Q: The target is a bacterial GCN5 family acetyltransferase: MIYRRATAADIEGMFRVRFAVQENKLSDPSLVTHEICRQMIEERGAGWVCEVGGEAVGFAIVDLSKANIWALFIEPAYERKGIGRKLHDEMVAWAFGKGLRKLWLGTDPGTRAEGFYRKAGWRAIGKEANGEIKFELEKHNFTPVQEPG

The starting design is a 93-residue minibinder: MRLLRRYFYKEYPVRLSLEELREIMERIARILRRRFPGVEFSVSRNRGFVFLKADEDYVLALFRRGPKVVVVYIGGEYLKILDRLAKRLIRER

In silico complex, binder last:
């Protein structure tokens, strides 16, 4: 497994990983575009990918301007292998290193994602009108997982 | 966070090979090139997914999910014509 910073060349693979996730909700037909992803990765924030065999199997994107975890997705066949936590910790450490003191995200209740964020130190602070749980993570509560070399 | 965007998709209960999906996308691209001659349409594969680009923008993806074909619309610029073409060409098979 190779963990690295994302570039615009990774956007197709990110779409593939994103569309492989089966818990998709219908929304406005104006969907996430290549340009929005490029802006997020290159201008507003940063992105990371996990590669296996030269193919992206997971990715993470933070929106620095809104202090928001914009995306964290793992291809279903690669779940429960520590990939999500490593991408999360790299992204969060980077964002706090940029001077942010708090991050937020929304996720669906009663899912593996909810449990994941609680274990990673995020605190639920309420529900949003769209039914998602709003989580916050303060810098002083961030404890990255230590992995042997 | 899914707040900014989700995607619009349709499923068709038809078994097609990856090569058949590629062939369908190439036909879509040919029709679009004739209809919109100032736009560069290109087709690519990424594992089990077939993507269509209009210039620099991804606009359509096709892939298999069990016994179904999934059609994902990326952005909205060509939505009506892509929906009509994908429906027709997938059902012809």
């Amino acid at each position: 497994m190779i963990y690295r910073r994302a570039t615009a060349a990774d956007i197709e693979g990110m779409f593939r990983v994103r569309f492989a996730v089966q818990e998709n909700k219908l929304s406005d037909p104006s969907l996430v575009t290549h340009e929005i992803c490029r802006q997020m990765i290159e201008e507003r924030g940063a992105g990371w990918v996990c590669e296996v065999g030269g193919e992206a199997v997971g990715f993470a994107i933070v929106d620095l301007s809104k202090a928001n975890i914009w995306a964290l997705f793992i291809e279903p066949a690669y779940e429960r292998k520590g990939i999500g936590r490593k991408l999360h910790d790299e992204m969060v450490a980077w964002a706090f290193g940029k001077g942010l003191r708090k991050l937020w995200l929304g996720t669906d209740p009663g899912t593996r994602a909810e449990g994941f964020y609680r274990k990673a130190g995020w605190r639920a602070i309420g529900k949003e009108a769209n039914g998602e749980i709003k989580f916050e993570l303060e810098k002083h509560n961030f404890t990255p997982v230590q992995e042997p070399g | 966070m899914r707040l900014l965007r989700r995607y619009f998709y349709k499923e068709y209960p038809v078994r097609l090979s990856l090569e058949e999906l590629r062939e369908i996308m190439e036909r879509i691209a040919r029709i679009l090139r004739r209809r919109f001659p100032g736009v560069e349409f290109s087709v690519s594969r990424n594992r089990g997914f077939v993507f269509l680009k209009a210039d620099e923008d991804y606009v359509l993806a096709l892939f298999r999910r069990g016994p179904k074909v999934v059609v994902v619309y990326i952005g909205g610029e060509y939505l009506k014509i892509l929906d009509r073409l994908a429906k027709r060409l997938i059902r012809e098979r």

Where do they meet?

A: The binder's sheet lies against a target helix bearing Glu12, Phe15, Arg16 and Phe19, while its N-terminal loop reaches the target's Val32 and Trp70. All structures here are models, and the binding outcomes are predictions drawn from them, not measurements. Each design is compared with the reference, the best so far.

Q: What do the binder substitutions Arg45Tyr and Phe63Asp do?

A: The design scores below the starting reference. Both are strand positions: Arg45 only grazes the target's Glu12, while Phe63 rests on its Phe19. The variant has no reliable pose, perhaps because aspartate puts a charge against that aromatic ring.

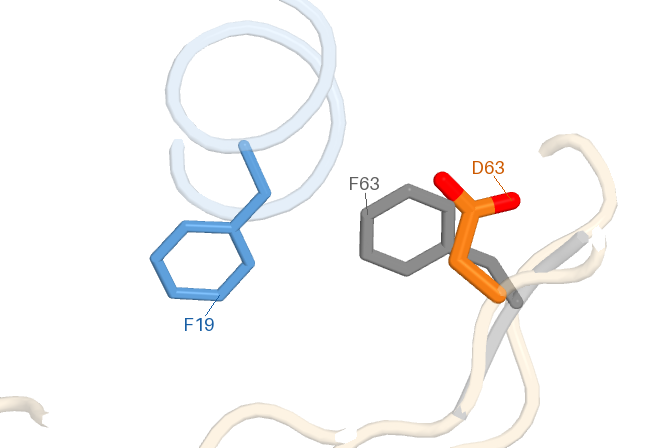
Phe63Asp is overlaid on the earlier pose near the target's Phe19, with the old side chain gray, the new one orange and target residues blue. Dashes in these pictures mark polar contacts in a single prediction; some don't hold up in repeat predictions, and the text doesn't count them.

Q: What about Leu3Phe and Tyr9Ser?

A: These are predicted to boost binding greatly, and the design becomes the reference. In the N-terminal loop, Leu3 has no steady contact, whereas Phe3 nestles among the target's Met14, Phe15, Arg18, Val32, Cys37, Phe59, Trp70 and Ala71, and pairs backbones with Trp70. The pose shifts, bringing the binder's Leu4 onto the target's Arg18 and Phe19. On the first strand, Ser9 gives up Tyr9's faint touch on the target's Asn24. A ring filling a largely hydrophobic pocket is the likely explanation, though neither substitution is tested alone.

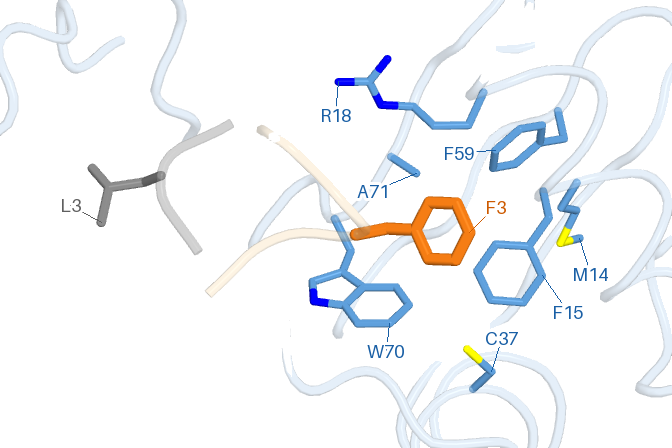
Leu3Phe is shown among the target's Phe15, Arg18, Phe59 and Trp70.

Q: And Phe63His with Val72Glu?

A: That design scores far below the reference. Both original strand residues cover the target's Phe19. In the shifted pose, Glu72 lies against the target's Val32 and His63 just brushes it. Polar side chains probably make a poor cover for Phe19.

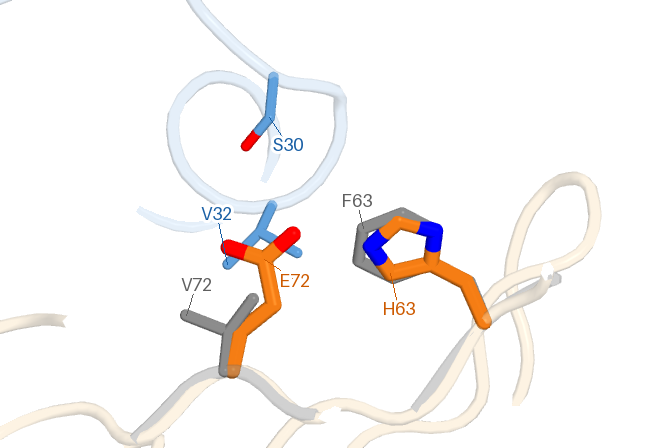
Phe63His and Val72Glu appear with the target's Ser30 and Val32.

Q: How do Tyr58Lys and Gly76Arg fare?

A: Predicted binding diminishes sharply. Tyr58, on a strand, hydrogen-bonds to the target's Glu12 and leans on its Phe15, while Gly76, in a loop, hardly meets its Pro29. No dependable pose emerges. Lysine could pair with Glu12, but may be no substitute for the ring.

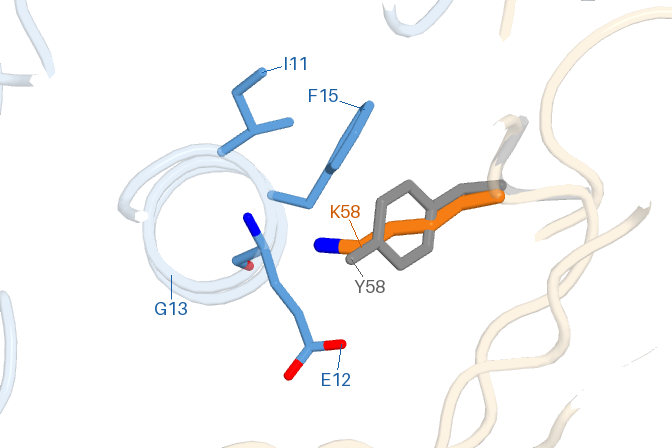
Tyr58Lys is overlaid on the earlier pose beside the target's Glu12 and Phe15.

Q: What happens with Arg6His and Arg47Tyr?

A: The design scores above the reference and replaces it. Both are loop positions. Arg47 forms a salt bridge with the target's Glu75 but sits near the like-charged Arg16. Tyr47 keeps the packing on the target's Arg16 and Glu55 and hydrogen-bonds to the backbone of Gly54 and Glu55, plausibly with less repulsion. His6 trades Arg6's salt bridge to the target's Asp108 for contact with Ser27 and further backbone bonding to Ser30. Either substitution could be responsible.

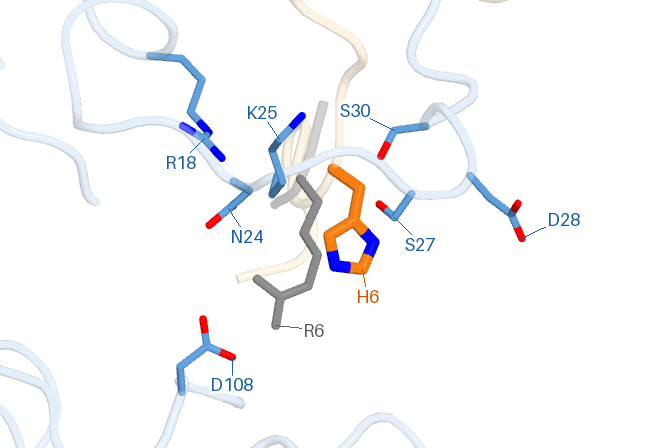
Arg6His is shown near the target's Ser27, Ser30 and Asp108.

Q: What do Tyr73Ile and Gly76Ser bring?

A: A large drop in predicted binding. Neither strand position 73 nor loop position 76 holds the target steadily, before or after. Yet the pose moves, and the binder's Arg2 loses its backbone bond to the target's Trp70. Local contacts do not explain this.

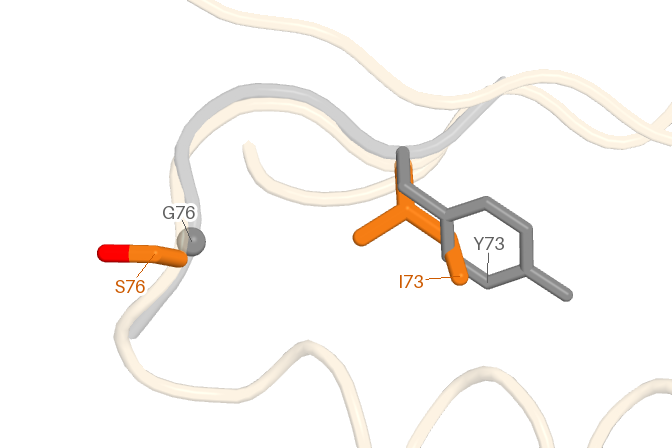
Tyr73Ile and Gly76Ser are shown with no target residue close enough to draw.

Q: And Leu4Tyr with Ala61Glu?

A: This pair scores well below the reference. The loop residue Leu4 fits among the target's Phe15, Arg18, Phe19 and Val32, and strand residue Ala61 sits at the edge of Phe19. The variant's placement is uncertain. Tyrosine may crowd that space, or glutamate may bring charge too near the hydrophobic patch.

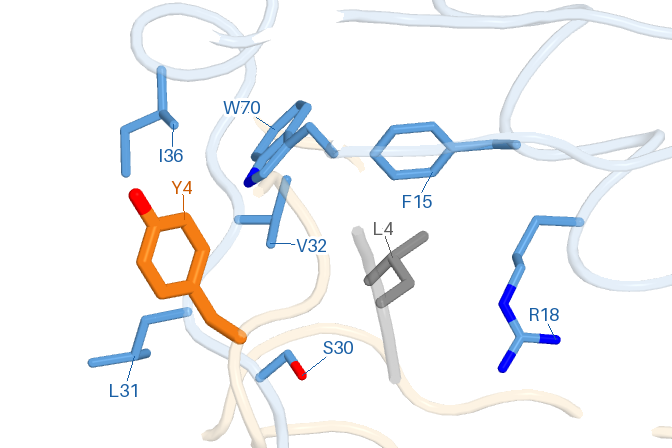
Leu4Tyr is overlaid on the earlier pose among the target's Phe15, Arg18 and Val32.

Q: What about Phe3Lys and Phe51Trp?

A: They are expected to diminish binding greatly. Phe3 fills the pocket by the target's Trp70, and Phe51, on a strand, lies across its Glu12, Phe15, Arg16 and Phe19. The variant finds no convincing pose. Burying lysine is probably costly, and tryptophan may be too bulky against the helix.

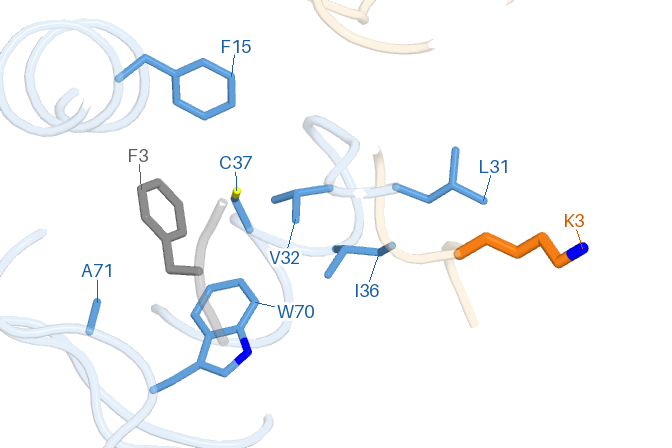
Phe3Lys is overlaid on the earlier pose near the target's Phe15, Cys37 and Trp70.

Q: How does Tyr47Phe with Val72Leu compare?

A: It falls far below the reference. Phenylalanine lacks the hydroxyl that Tyr47 offers the target's backbone at Gly54 and Glu55, and leucine enlarges a side chain already touching the target's Phe19. With no trustworthy pose, either remains a possible cause.

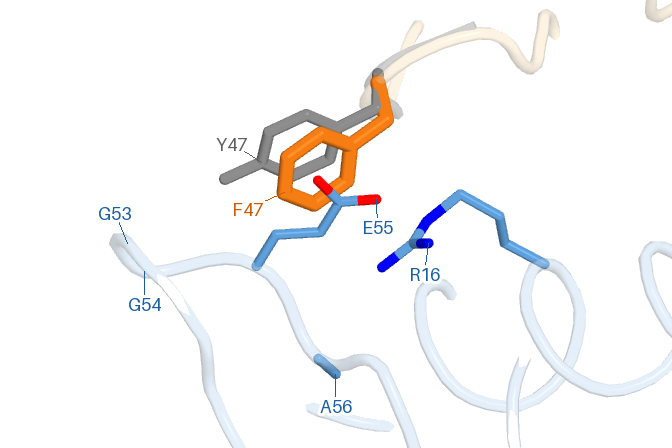
Tyr47Phe is overlaid on the earlier pose by the target's Arg16, Gly54 and Glu55.

Q: And Phe49Ala with Tyr73Ile?

A: Modelled binding diminishes steeply. Strand residue Phe49 spans the target's Arg16, Phe19 and Ala20, whereas Ala49 scarcely reaches Arg16. Ile73 adds only a faint contact with the target's Pro29. Lost packing is a reasonable explanation, but Tyr73Ile also appears in an earlier low-scoring design and may contribute.

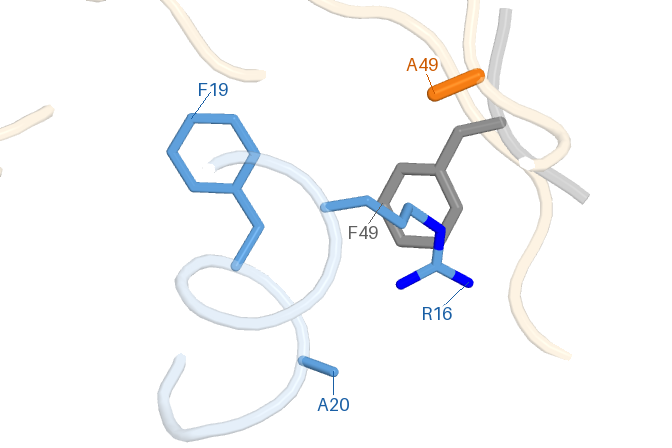
Phe49Ala is shown against the target's Arg16, Phe19 and Ala20.

Q: What if Leu4Tyr is paired with Asn46Leu?

A: The design scores far below the reference. Asn46, on a strand, hydrogen-bonds to the target's Glu12 and Arg16, which a leucine side chain cannot do. Tyr4 may again fit poorly in Leu4's space, though the pose is too uncertain to tell.

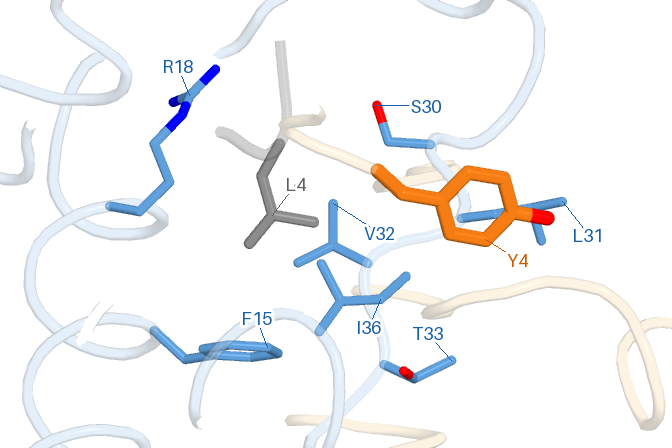
Leu4Tyr is overlaid on the earlier pose near the target's Phe15, Arg18 and Leu31.

Q: What do Phe51Leu and Tyr58Arg do?

A: They strongly diminish predicted binding. Both remove rings that lie on the target's Glu12 and Phe15, and no reliable pose remains. Arginine's possible attraction to Glu12 apparently does not make up for the combined loss.

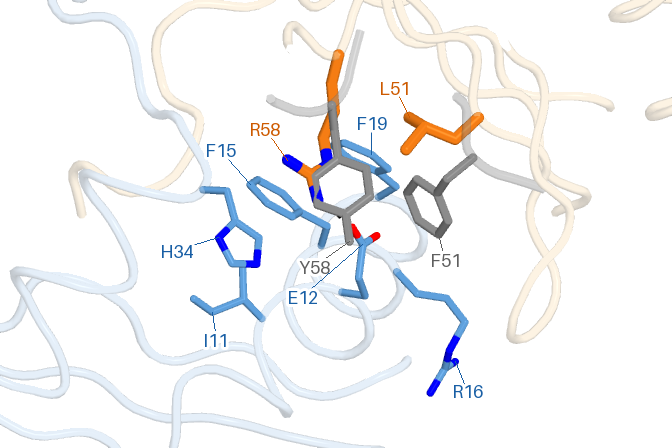
Phe51Leu and Tyr58Arg appear with the target's Glu12, Phe15, Arg16 and Phe19.

Q: And Leu4Ser with Arg5Lys?

A: The score lands far below the reference. Of Leu4's partners on the target, Ser4 retains only Phe19. Its loop neighbor Lys5 preserves Arg5's salt bridges to the target's Asp108 and Glu132, but both positions lose their backbone bonds to Arg18. The pose shifts and the binder's His6 leaves the target's Ser27 and Ser30, suggesting that charge pairing alone cannot hold this loop in place.

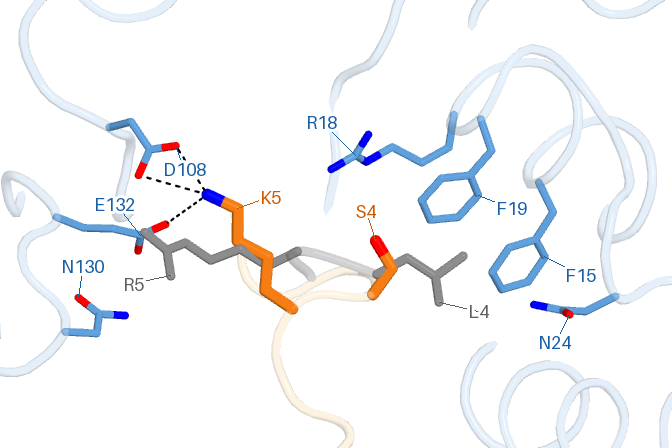
Leu4Ser and Arg5Lys are shown with the target's Arg18, Phe19, Asp108 and Glu132.

Q: How about Glu56Asp and Tyr58Phe?

A: Binding is predicted to diminish greatly. The loop residue Glu56 only skims the target's His34, while Tyr58 hydrogen-bonds to its Glu12. Phenylalanine keeps the ring without the hydroxyl, and the pose becomes unreliable. That hints that the hydroxyl matters, although Asp56 is not ruled out.

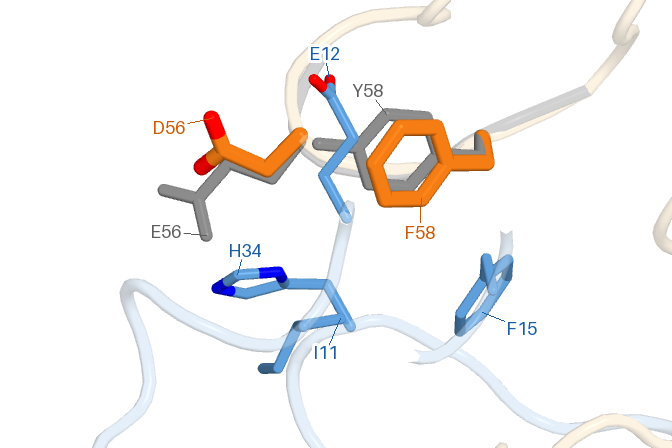
Tyr58Phe and Glu56Asp are overlaid on the earlier pose near the target's Glu12, Phe15 and His34.

Q: What comes of Arg2His and Tyr47His?

A: The design scores far below the reference. In the N-terminal loop, Arg2 lies on the target's Trp70 and Trp104 and pairs backbones with Trp70; His2 keeps only Trp104. His47 has no steady contact, perhaps being too short to reach where tyrosine does. The pose shifts, and the binder's Met1 lets go of the target's Leu105 and Glu132.

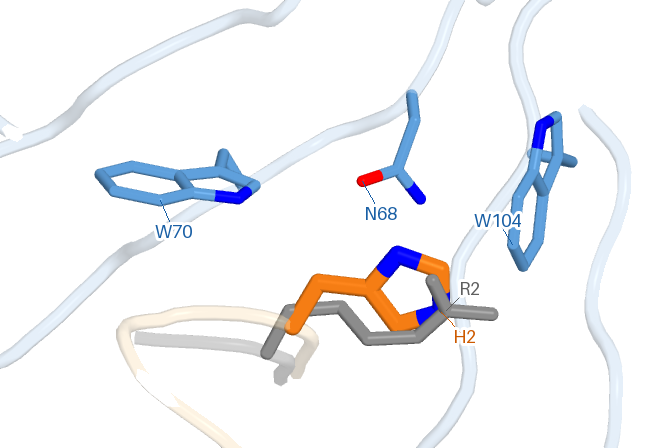
Arg2His is shown beside the target's Asn68, Trp70 and Trp104.

Q: Which design is best overall?

A: The one carrying Leu3Phe, Tyr9Ser, Arg6His and Arg47Tyr, which scores far above the start and has a confidently predicted interface: MRFLRHYFSKEYPVRLSLEELREIMERIARILRRRFPGVEFSVSRNYGFVFLKADEDYVLALFRRGPKVVVVYIGGEYLKILDRLAKRLIRER

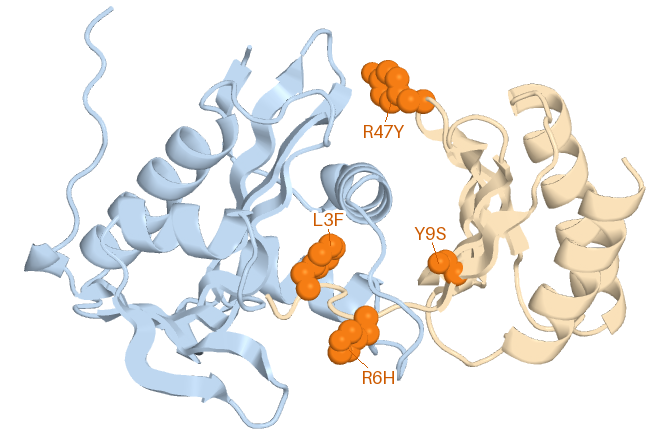
The final complex shows the target in pale blue, the binder in pale orange and the substituted side chains as orange spheres.

Q: What does this target want from a binder?

A: Since the substitutions come in pairs, single-position preferences are inferences. The predictions favor an N-terminal loop with an aromatic Phe3 in the pocket lined by the target's Phe15, Phe59 and Trp70, and a medium-sized hydrophobic Leu4 beside it. The binder's Met1 and Arg2 extend that grip, and its Arg5 pairs with the target's Asp108 and Glu132.

On the sheet, they favor a hydrophobic cover for the target's Phe15 and Phe19, made of the binder's Phe49, Phe51, Phe63, Val72 and Ile74. Around it belong hydrogen-bonding side chains: Ser44, Asn46 and Tyr58 for the target's Glu12, and Tyr47 for its backbone at Gly54 and Glu55.

The predictions argue against charges in the pocket or over the target's Phe19, resizing closely packed side chains, and removing the hydroxyls of the binder's Tyr47 and Tyr58. Even binder positions without steady contact, such as 73 and 76, may not be free to change.